The target is a transposase from Bacteroidales.

Target sequence: MNNSIFNDFVVHFATASITSLVESFNSQVGNRGFTSARAAHDVALIRELIRRGIDVSAVYDGKWISFAKRVVLNNNKLEIAG

Starting nanobody, numbered sequentially along the chain: QVQLVESGGGLVQAGGSLRLSCAASGSTSNVWIMGWYRQAPGKQREVVATSAPLYRPDYADSVKGRFTISRDNDKNTVDLQMNNLKPEDTADYYCRARQAVSYDYDIDYWGQGTQVTVSS

The two are predicted to dock like this:
């Protein structure tokens, strides 16, 4: 699917620091606003974390992503922060 | 421009099932959120179910466990399987698609609706 907003997020995340990726994840936690731009952002973000070999199992079960709780990065794995 | 065409409505007995379908056509890039809404006579339009990639579908409390939204991104369709229908499900059902215009907001598109009537 050729989506210019989605592609912009993919390009942005591909060169972002791992700290920036984790901050981007945490910026979505508890946010109740939901738009197609946010959906595109979130899909691009999780894809990049997976591409880098980050273990996202705490927030992604292979089908659905959850932004219910904040995370920290520990030993190449996203862990629930509290 | 996105055009939405609903189908699948009709008359059904209480306890029965219907499957609604919505096909999106036109310039459908950046359409990530799609959903179903309904409006009964004399009432405000209400959300029934919403879908977006990687997100668990969200349902109105009144339909949880009975309705299932599903999406086919290759066909640009979103379906609503409605089981165990009740007279209070009687309404015009509308498809909604949200297209990202910028990082901050969407444009909404609506279909013309399909009528569901559930008789007791």
């Amino acid at each position: 699917m050729n989506n210019s907003i989605f592609n912009d997020f993919v390009v942005h995340f591909a060169t972002a620091s791992i700290t920036s990726l984790v901050e981007s994840f945490n910026s979505q936690v508890g946010n109740r606003g939901f738009t197609s731009a946010r959906a595109a952002h979130d899909v691009a973000l999780i894809r990049e974390l997976i591409r880098r070999g980050i273990d996202v199992s705490a927030v992604y079960d292979g089908k659905w992503i959850s932004f219910a709780k904040r995370v920290v990065l520990n030993n190449n794995k996203l862990e629930i922060a509290g | 421009q996105v055009q939405l065409v609903e189908s699948g409505g009709g008359l059904v007995q209480a306890g029965g099932s219907l499957r609604l379908s919505c096909a999106a056509s036109g310039s459908t890039s950046n359409v990530w959120i799609m959903g179903w809404y309904r409006q009964a006579p004399g009432k405000q339009r209400e959300v029934v179910a919403t879908s977006a990639p990687l997100y668990r579908p969200d349902y109105a409390d009144s339909v949880k466990g009975r309705f299932t939204i599903s999406r086919d991104n290759d066909k640009n369709t979103v379906d609503l399987q409605m089981n165990n229908l009740k007279p209070e499900d009687t309404a015009d059902y509308y498809c909604r698609a949200r297209q990202a215009v910028s990082y901050d907001y969407d444009i909404d598109y609506w279909g013309q609706g399909t009528q569901v009537t559930v008789s007791s």

All structures and outcomes here are computed predictions, not experimental measurements.

## Design 1: N30D and I33P

N30D and I33P in CDR1 leave a far weaker predicted binder, with no reliable pose. In the starting nanobody, Asn30 contacts target Asn3, and the Ile33 backbone hydrogen-bonds to target Ser36. Proline restricts the backbone and lacks an amide hydrogen, making it a plausible cause, though neither swap is isolated.

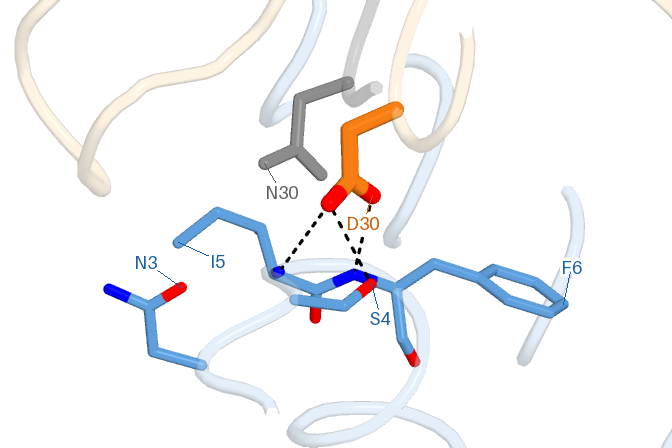
N30D near target Asn3 to Phe6, with the old side chain gray, the new one orange and target residues blue. Here and below, any dashes link polar atoms that lie close in one sampled model; some don't hold up in repeat predictions, and the text doesn't count them.

## Design 2: Y55V and A100N

Compared with the start, the binder carrying Y55V and A100N loses predicted affinity. In CDR2, Tyr55 touches target Phe34, Asp42 and Phe67, whereas the short valine reaches only Phe34. In CDR3, Asn100 gives up alanine's contact with target Ala37. Both losses may contribute.

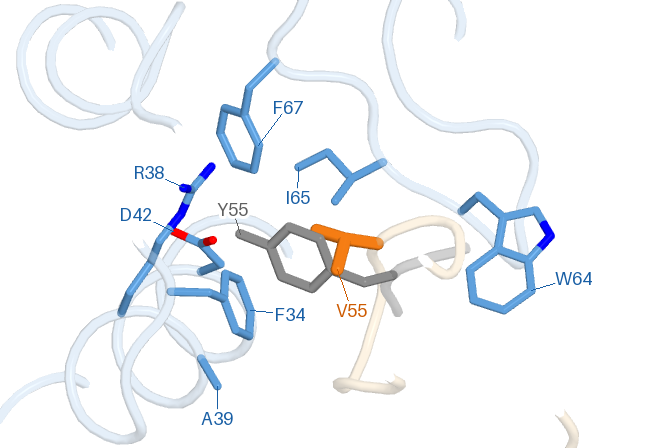
Y55V beside target Phe34, Asp42 and Phe67.

## Design 3: Y55F

The Y55F variant shows greatly improved binding in the model and becomes the best design so far. Removing the hydroxyl sacrifices a hydrogen bond to target Asp42, but the ring keeps its neighbours and adds target Ala39 and Ile65. This largely hydrophobic pocket seems to suit a nonpolar ring.

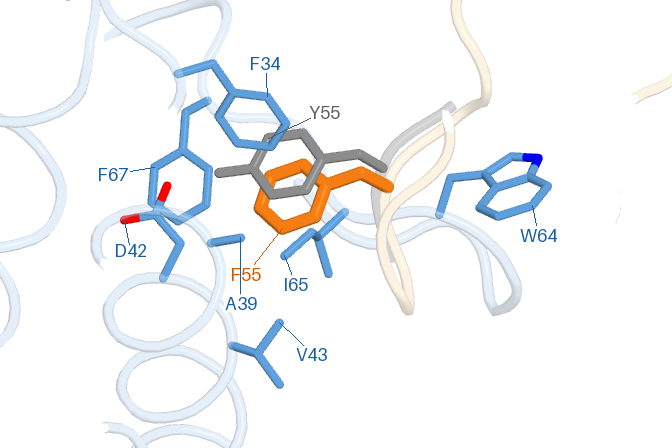
Y55F among target Phe34, Ala39, Asp42, Ile65 and Phe67.

## Design 4: L54M and Y103R

With L54M and Y103R, predicted binding holds about steady, and neither is kept. Binder Met54 adds packing against target Tyr60 and Ile65, although neighbouring Phe55 loses Ile65. In CDR3, Arg103 retains target Phe9 but drops tyrosine's contacts with Ile5 and Asp8. Gains and losses may cancel.

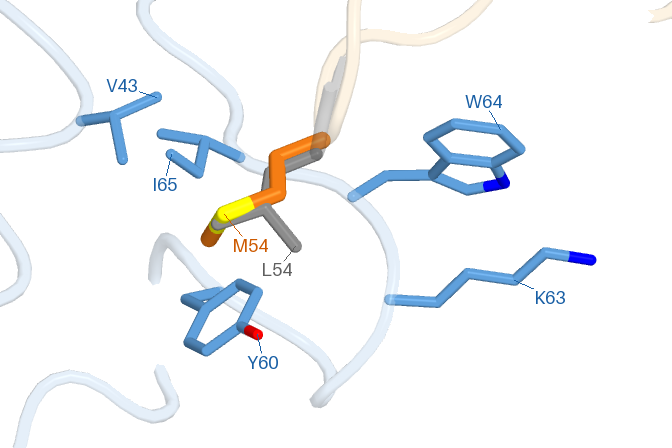
L54M beside target Val43, Tyr60 and Ile65.

## Design 5: R98Y and D106F

The binder with R98Y and D106F should bind far less tightly than the Y55F design. In CDR3, Arg98 and Asp106 hydrogen-bond to the target backbone at Phe34 and Ser36, respectively. Bulky rings may not fit this polar arrangement, but the variant cannot be placed confidently enough to tell.

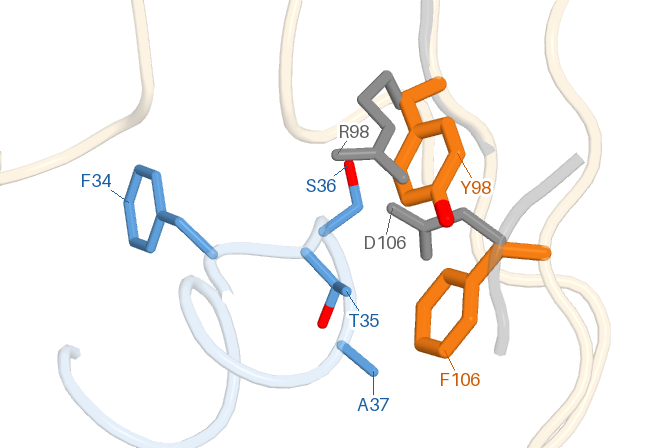
R98Y and D106F laid onto the earlier design's pose, near target Phe34 to Ala37.

## Design 6: L54Y and R98Q

L54Y and R98Q make a stronger predicted binder, and both join Y55F in the best design so far. Binder Tyr54 keeps the backbone hydrogen bond to target Ile65 and adds packing against Tyr60 and Ile65. Binder Gln98 loses arginine's bond to target Phe34 but retains its backbone bond to Ser36. The extra packing may explain the gain, though either swap could contribute.

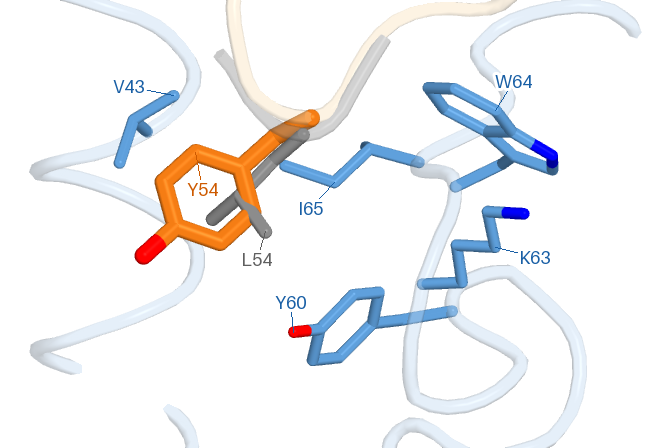
L54Y with target Val43, Tyr60 and Ile65.

## Design 7: F55W

Against the best design so far, F55W lowers computed affinity. Tryptophan keeps most of phenylalanine's contacts but loses target Ile65, suggesting that the larger ring sits less comfortably in the pocket.

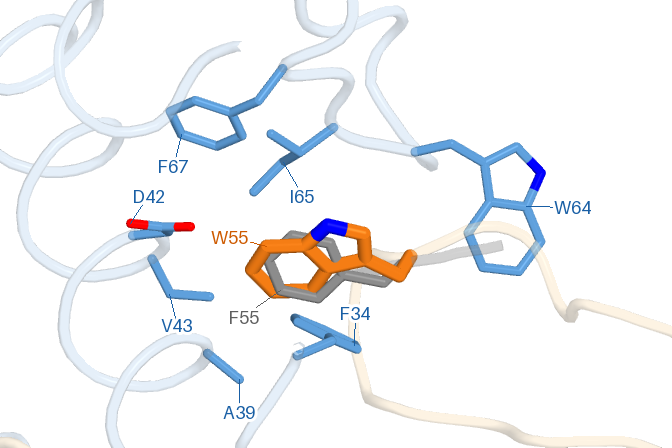
F55W among target Phe34, Asp42, Ile65 and Phe67.

## Design 8: F55V and Q98K

The F55V and Q98K variant shows sharply reduced predicted binding and has no dependable pose. Valine probably cannot span the target pocket from Phe34 to Ile65 as phenylalanine does. Lysine's share of the loss is unknown.

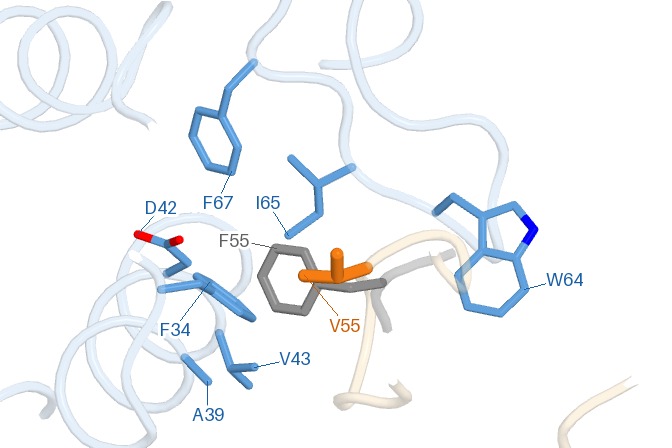
F55V near target Phe34, Val43 and Ile65.

## Design 9: R56I and Q98Y

With R56I and Q98Y, modelled binding deteriorates greatly. Binder residue 56 still lies against target Trp64, and residue 98 keeps its backbone bond to target Ser36. The contacts do not explain this loss.

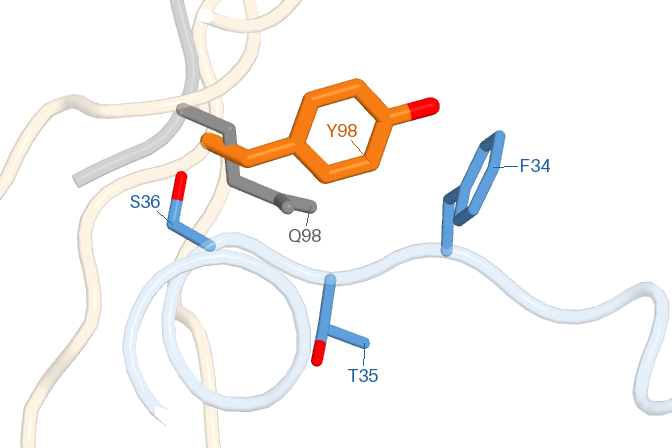
Q98Y beside target Phe34, Thr35 and Ser36.

## Design 10: Y54L and R56G

The binder with Y54L and R56G is expected to bind far more weakly than the best design so far. Leucine gives up target Tyr60, and glycine only grazes target Trp64, where arginine rested. Glycine may also make CDR2 floppier.

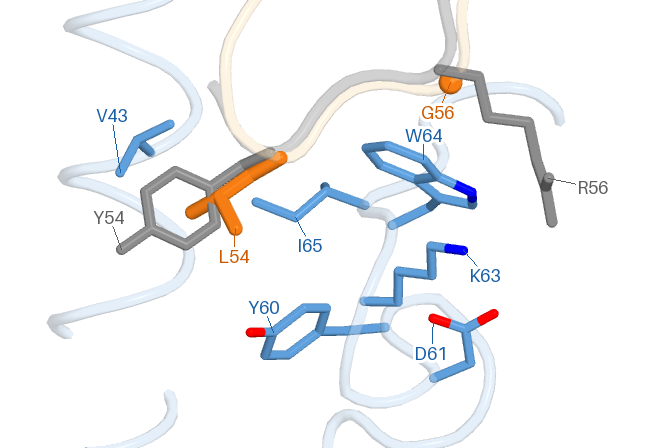
Y54L and R56G near target Tyr60, Trp64 and Ile65.

## Design 11: R56Y and V101M

R56Y and V101M leave a much weaker predicted binder. Tyrosine contacts target Trp64 as arginine does, and methionine, like valine, hardly reaches target Ile5, so the contacts offer no clear cause.

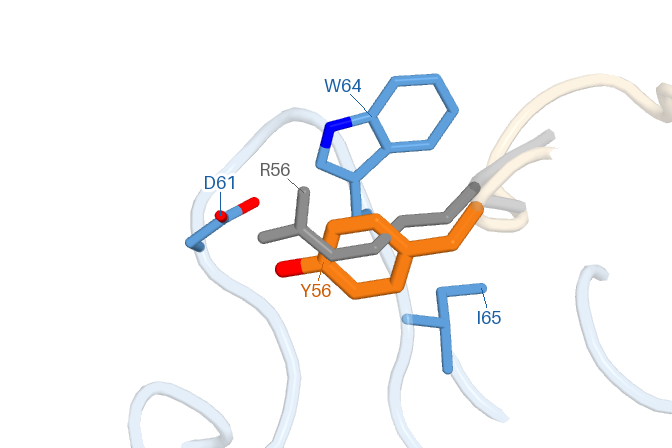
R56Y beside target Asp61, Trp64 and Ile65.

## Design 12: W32S and F55V

Relative to the best design so far, W32S with F55V brings a large loss of predicted affinity, and the pose is uncertain. Binder Trp32 normally covers target Phe6 and the helix face from Ser36 to Val43. Shrinking both aromatics probably removes much of the hydrophobic core of the interface.

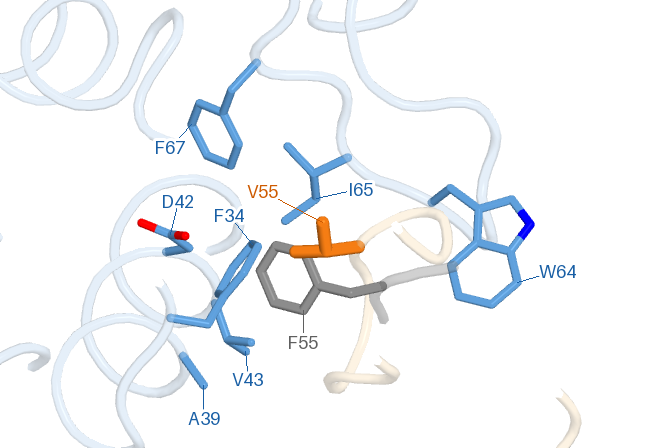
F55V with target Phe34, Ala39, Val43 and Phe67.

## Design 13: F55G and Q98R

The F55G and Q98R variant shows greatly reduced computed binding, without a trustworthy pose. Binder Arg98 is compatible with earlier complexes, so suspicion falls on glycine, which has no side chain to fill the pocket.

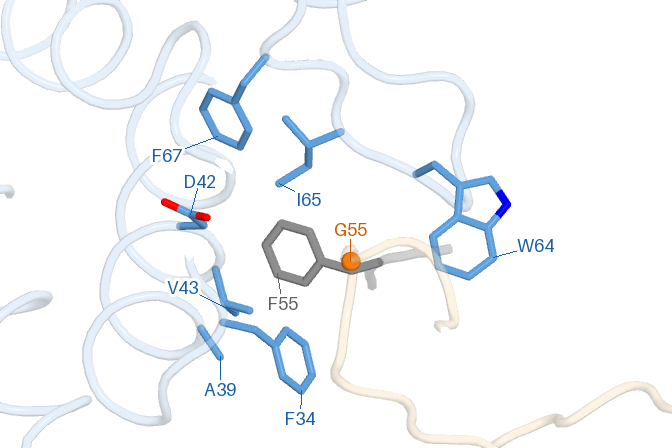
F55G amid target Phe34, Asp42, Ile65 and Phe67.

## Design 14: Y54E and A100Y

With Y54E and A100Y, predicted binding falls steeply. Binder Glu54 trades packing on target Tyr60 for a hydrogen bond to it and a salt bridge to Arg47. Binder Tyr100 loses target Ser36, and Asp106 loses its hydrogen bond there, while Phe55 and Tyr103 also shed contacts. The cost of desolvating glutamate, or crowding by the new tyrosine, could outweigh the polar gains.

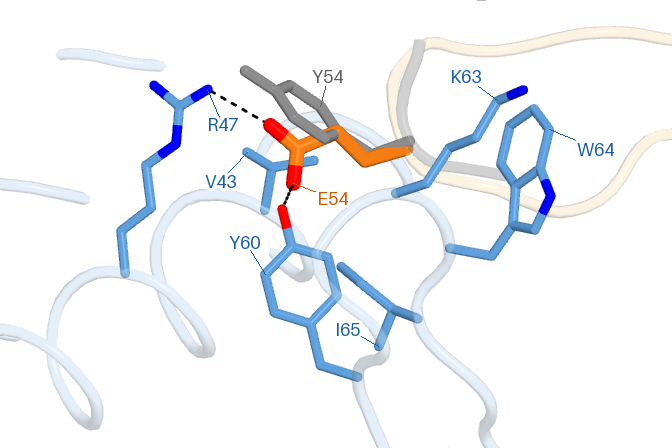
Y54E near target Arg47, Tyr60 and Ile65.

## Design 15: N30L

The binder with N30L is predicted to bind much less tightly. In the best design so far, Asn30 hydrogen-bonds to the backbone of target Ile5. Leucine touches target Asn2 and Ile5 but cannot make that bond, which suggests this site needs a polar partner.

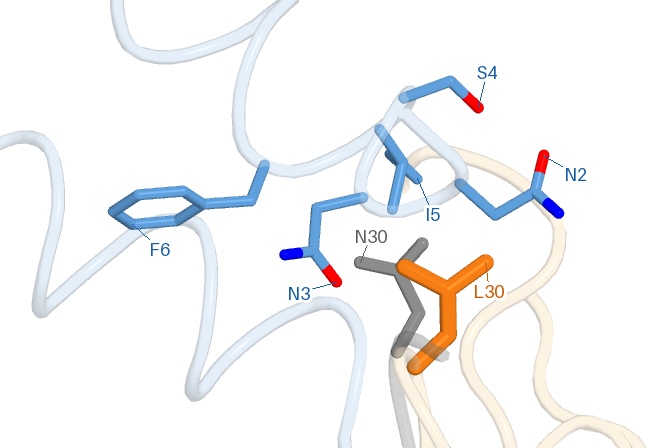
N30L beside target Asn2 to Phe6.

## Design 16: N30D and Y103R

N30D and Y103R give a stronger predicted binder, and both are carried forward. Binder Asp30 hydrogen-bonds to the backbone of target Phe6 as well as Ile5, at the start of a helix, where free amide groups suit a carboxylate. Binder Arg103 keeps tyrosine's contact with target Phe9, adds His12 and forms a salt bridge with Asp8. That bridge is absent in design 4, so it seems to depend on context, and neither swap can take sole credit.

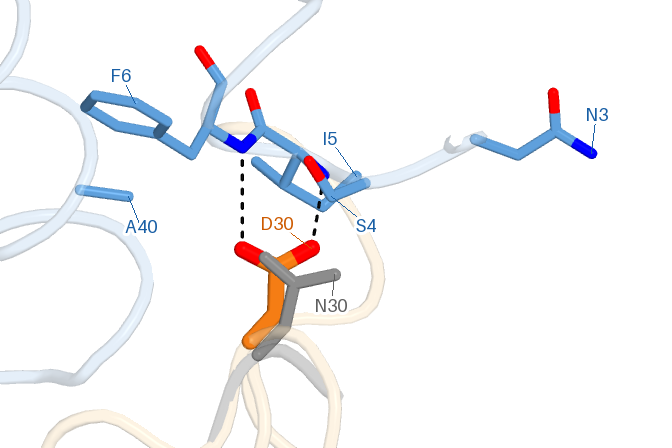
N30D with target Ser4, Ile5 and Phe6.

## Design 17: S102T and D104M

Compared with the best design so far, S102T with D104M leaves predicted affinity about the same, and neither is kept. Threonine, like serine, only brushes target Ile5 and Ala37, while methionine loses aspartate's faint contact with Ala37. Both CDR3 positions appear peripheral.

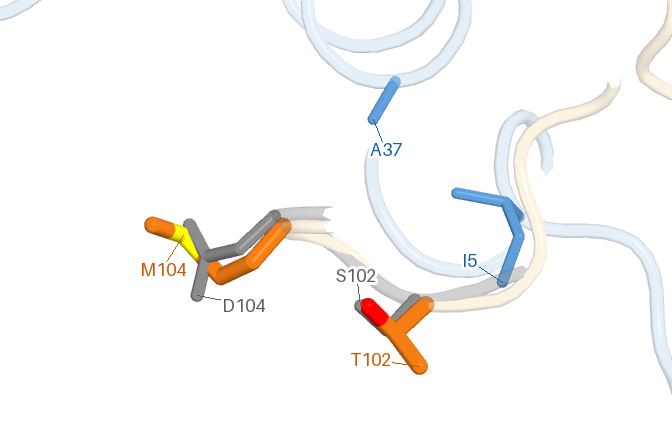
S102T and D104M near target Ile5 and Ala37.

## Design 18: F55W

The F55W variant shows reduced predicted binding in this background too. Tryptophan retains only target Phe34 and Asp42, and binder Arg103 loses target Asp8 and His12. An oversized ring may shift how the nanobody sits.

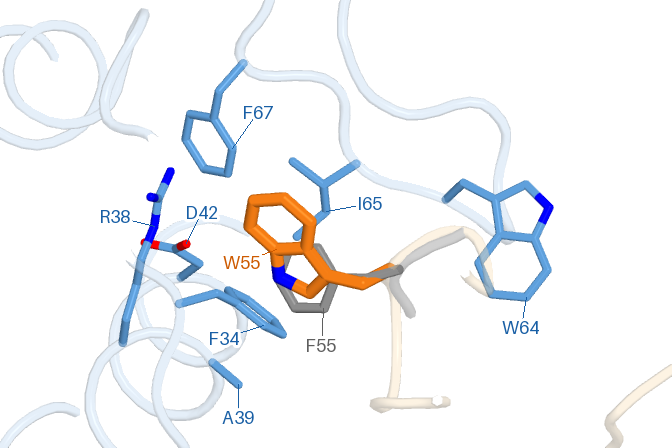
F55W beside target Phe34, Ala39, Asp42 and Phe67.

## What the target wants

Design 16 is the best overall. It carries N30D, L54Y, Y55F, R98Q and Y103R, has a confidently modelled interface, and is predicted to bind far better than the start.

Final sequence: QVQLVESGGGLVQAGGSLRLSCAASGSTSDVWIMGWYRQAPGKQREVVATSAPYFRPDYADSVKGRFTISRDNDKNTVDLQMNNLKPEDTADYYCRAQQAVSRDYDIDYWGQGTQVTVSS

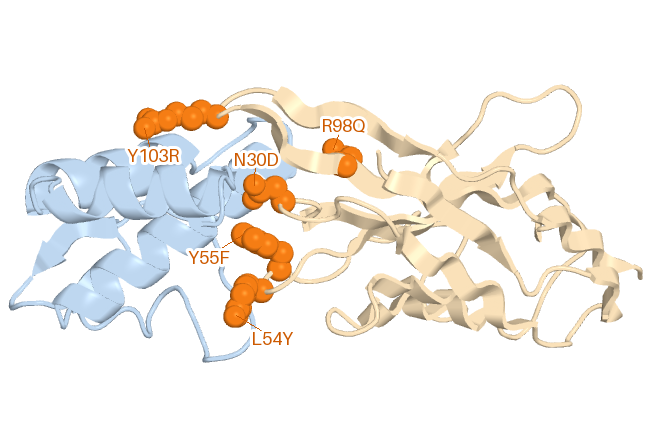
The final complex, with the target pale blue, the binder pale orange and side chains that differ from the start as orange spheres.

The predictions favor an aromatic core. The clearest preference is phenylalanine at binder position 55, in the pocket lined by target Phe34, Ala39, Asp42, Val43, Ile65 and Phe67. Binder Trp32 against the helix and Tyr54 against target Tyr60 complete that core, though their support comes from paired swaps.

Around it, the models favor a hydrogen-bond acceptor such as aspartate at binder position 30, accompanied by Arg103 facing target Asp8. They also favor keeping binder Ile33, Gln98, a small Ala100 and Asp106 around target Ser36, and binder Arg56 against target Trp64.

The swaps to avoid, by these predictions, are leucine at binder position 30 and tryptophan or small side chains at 55. Pairs that replace binder Arg56 or introduce Pro33, Glu54 or aromatics at 98, 100 or 106 also fare poorly, although individual blame remains uncertain.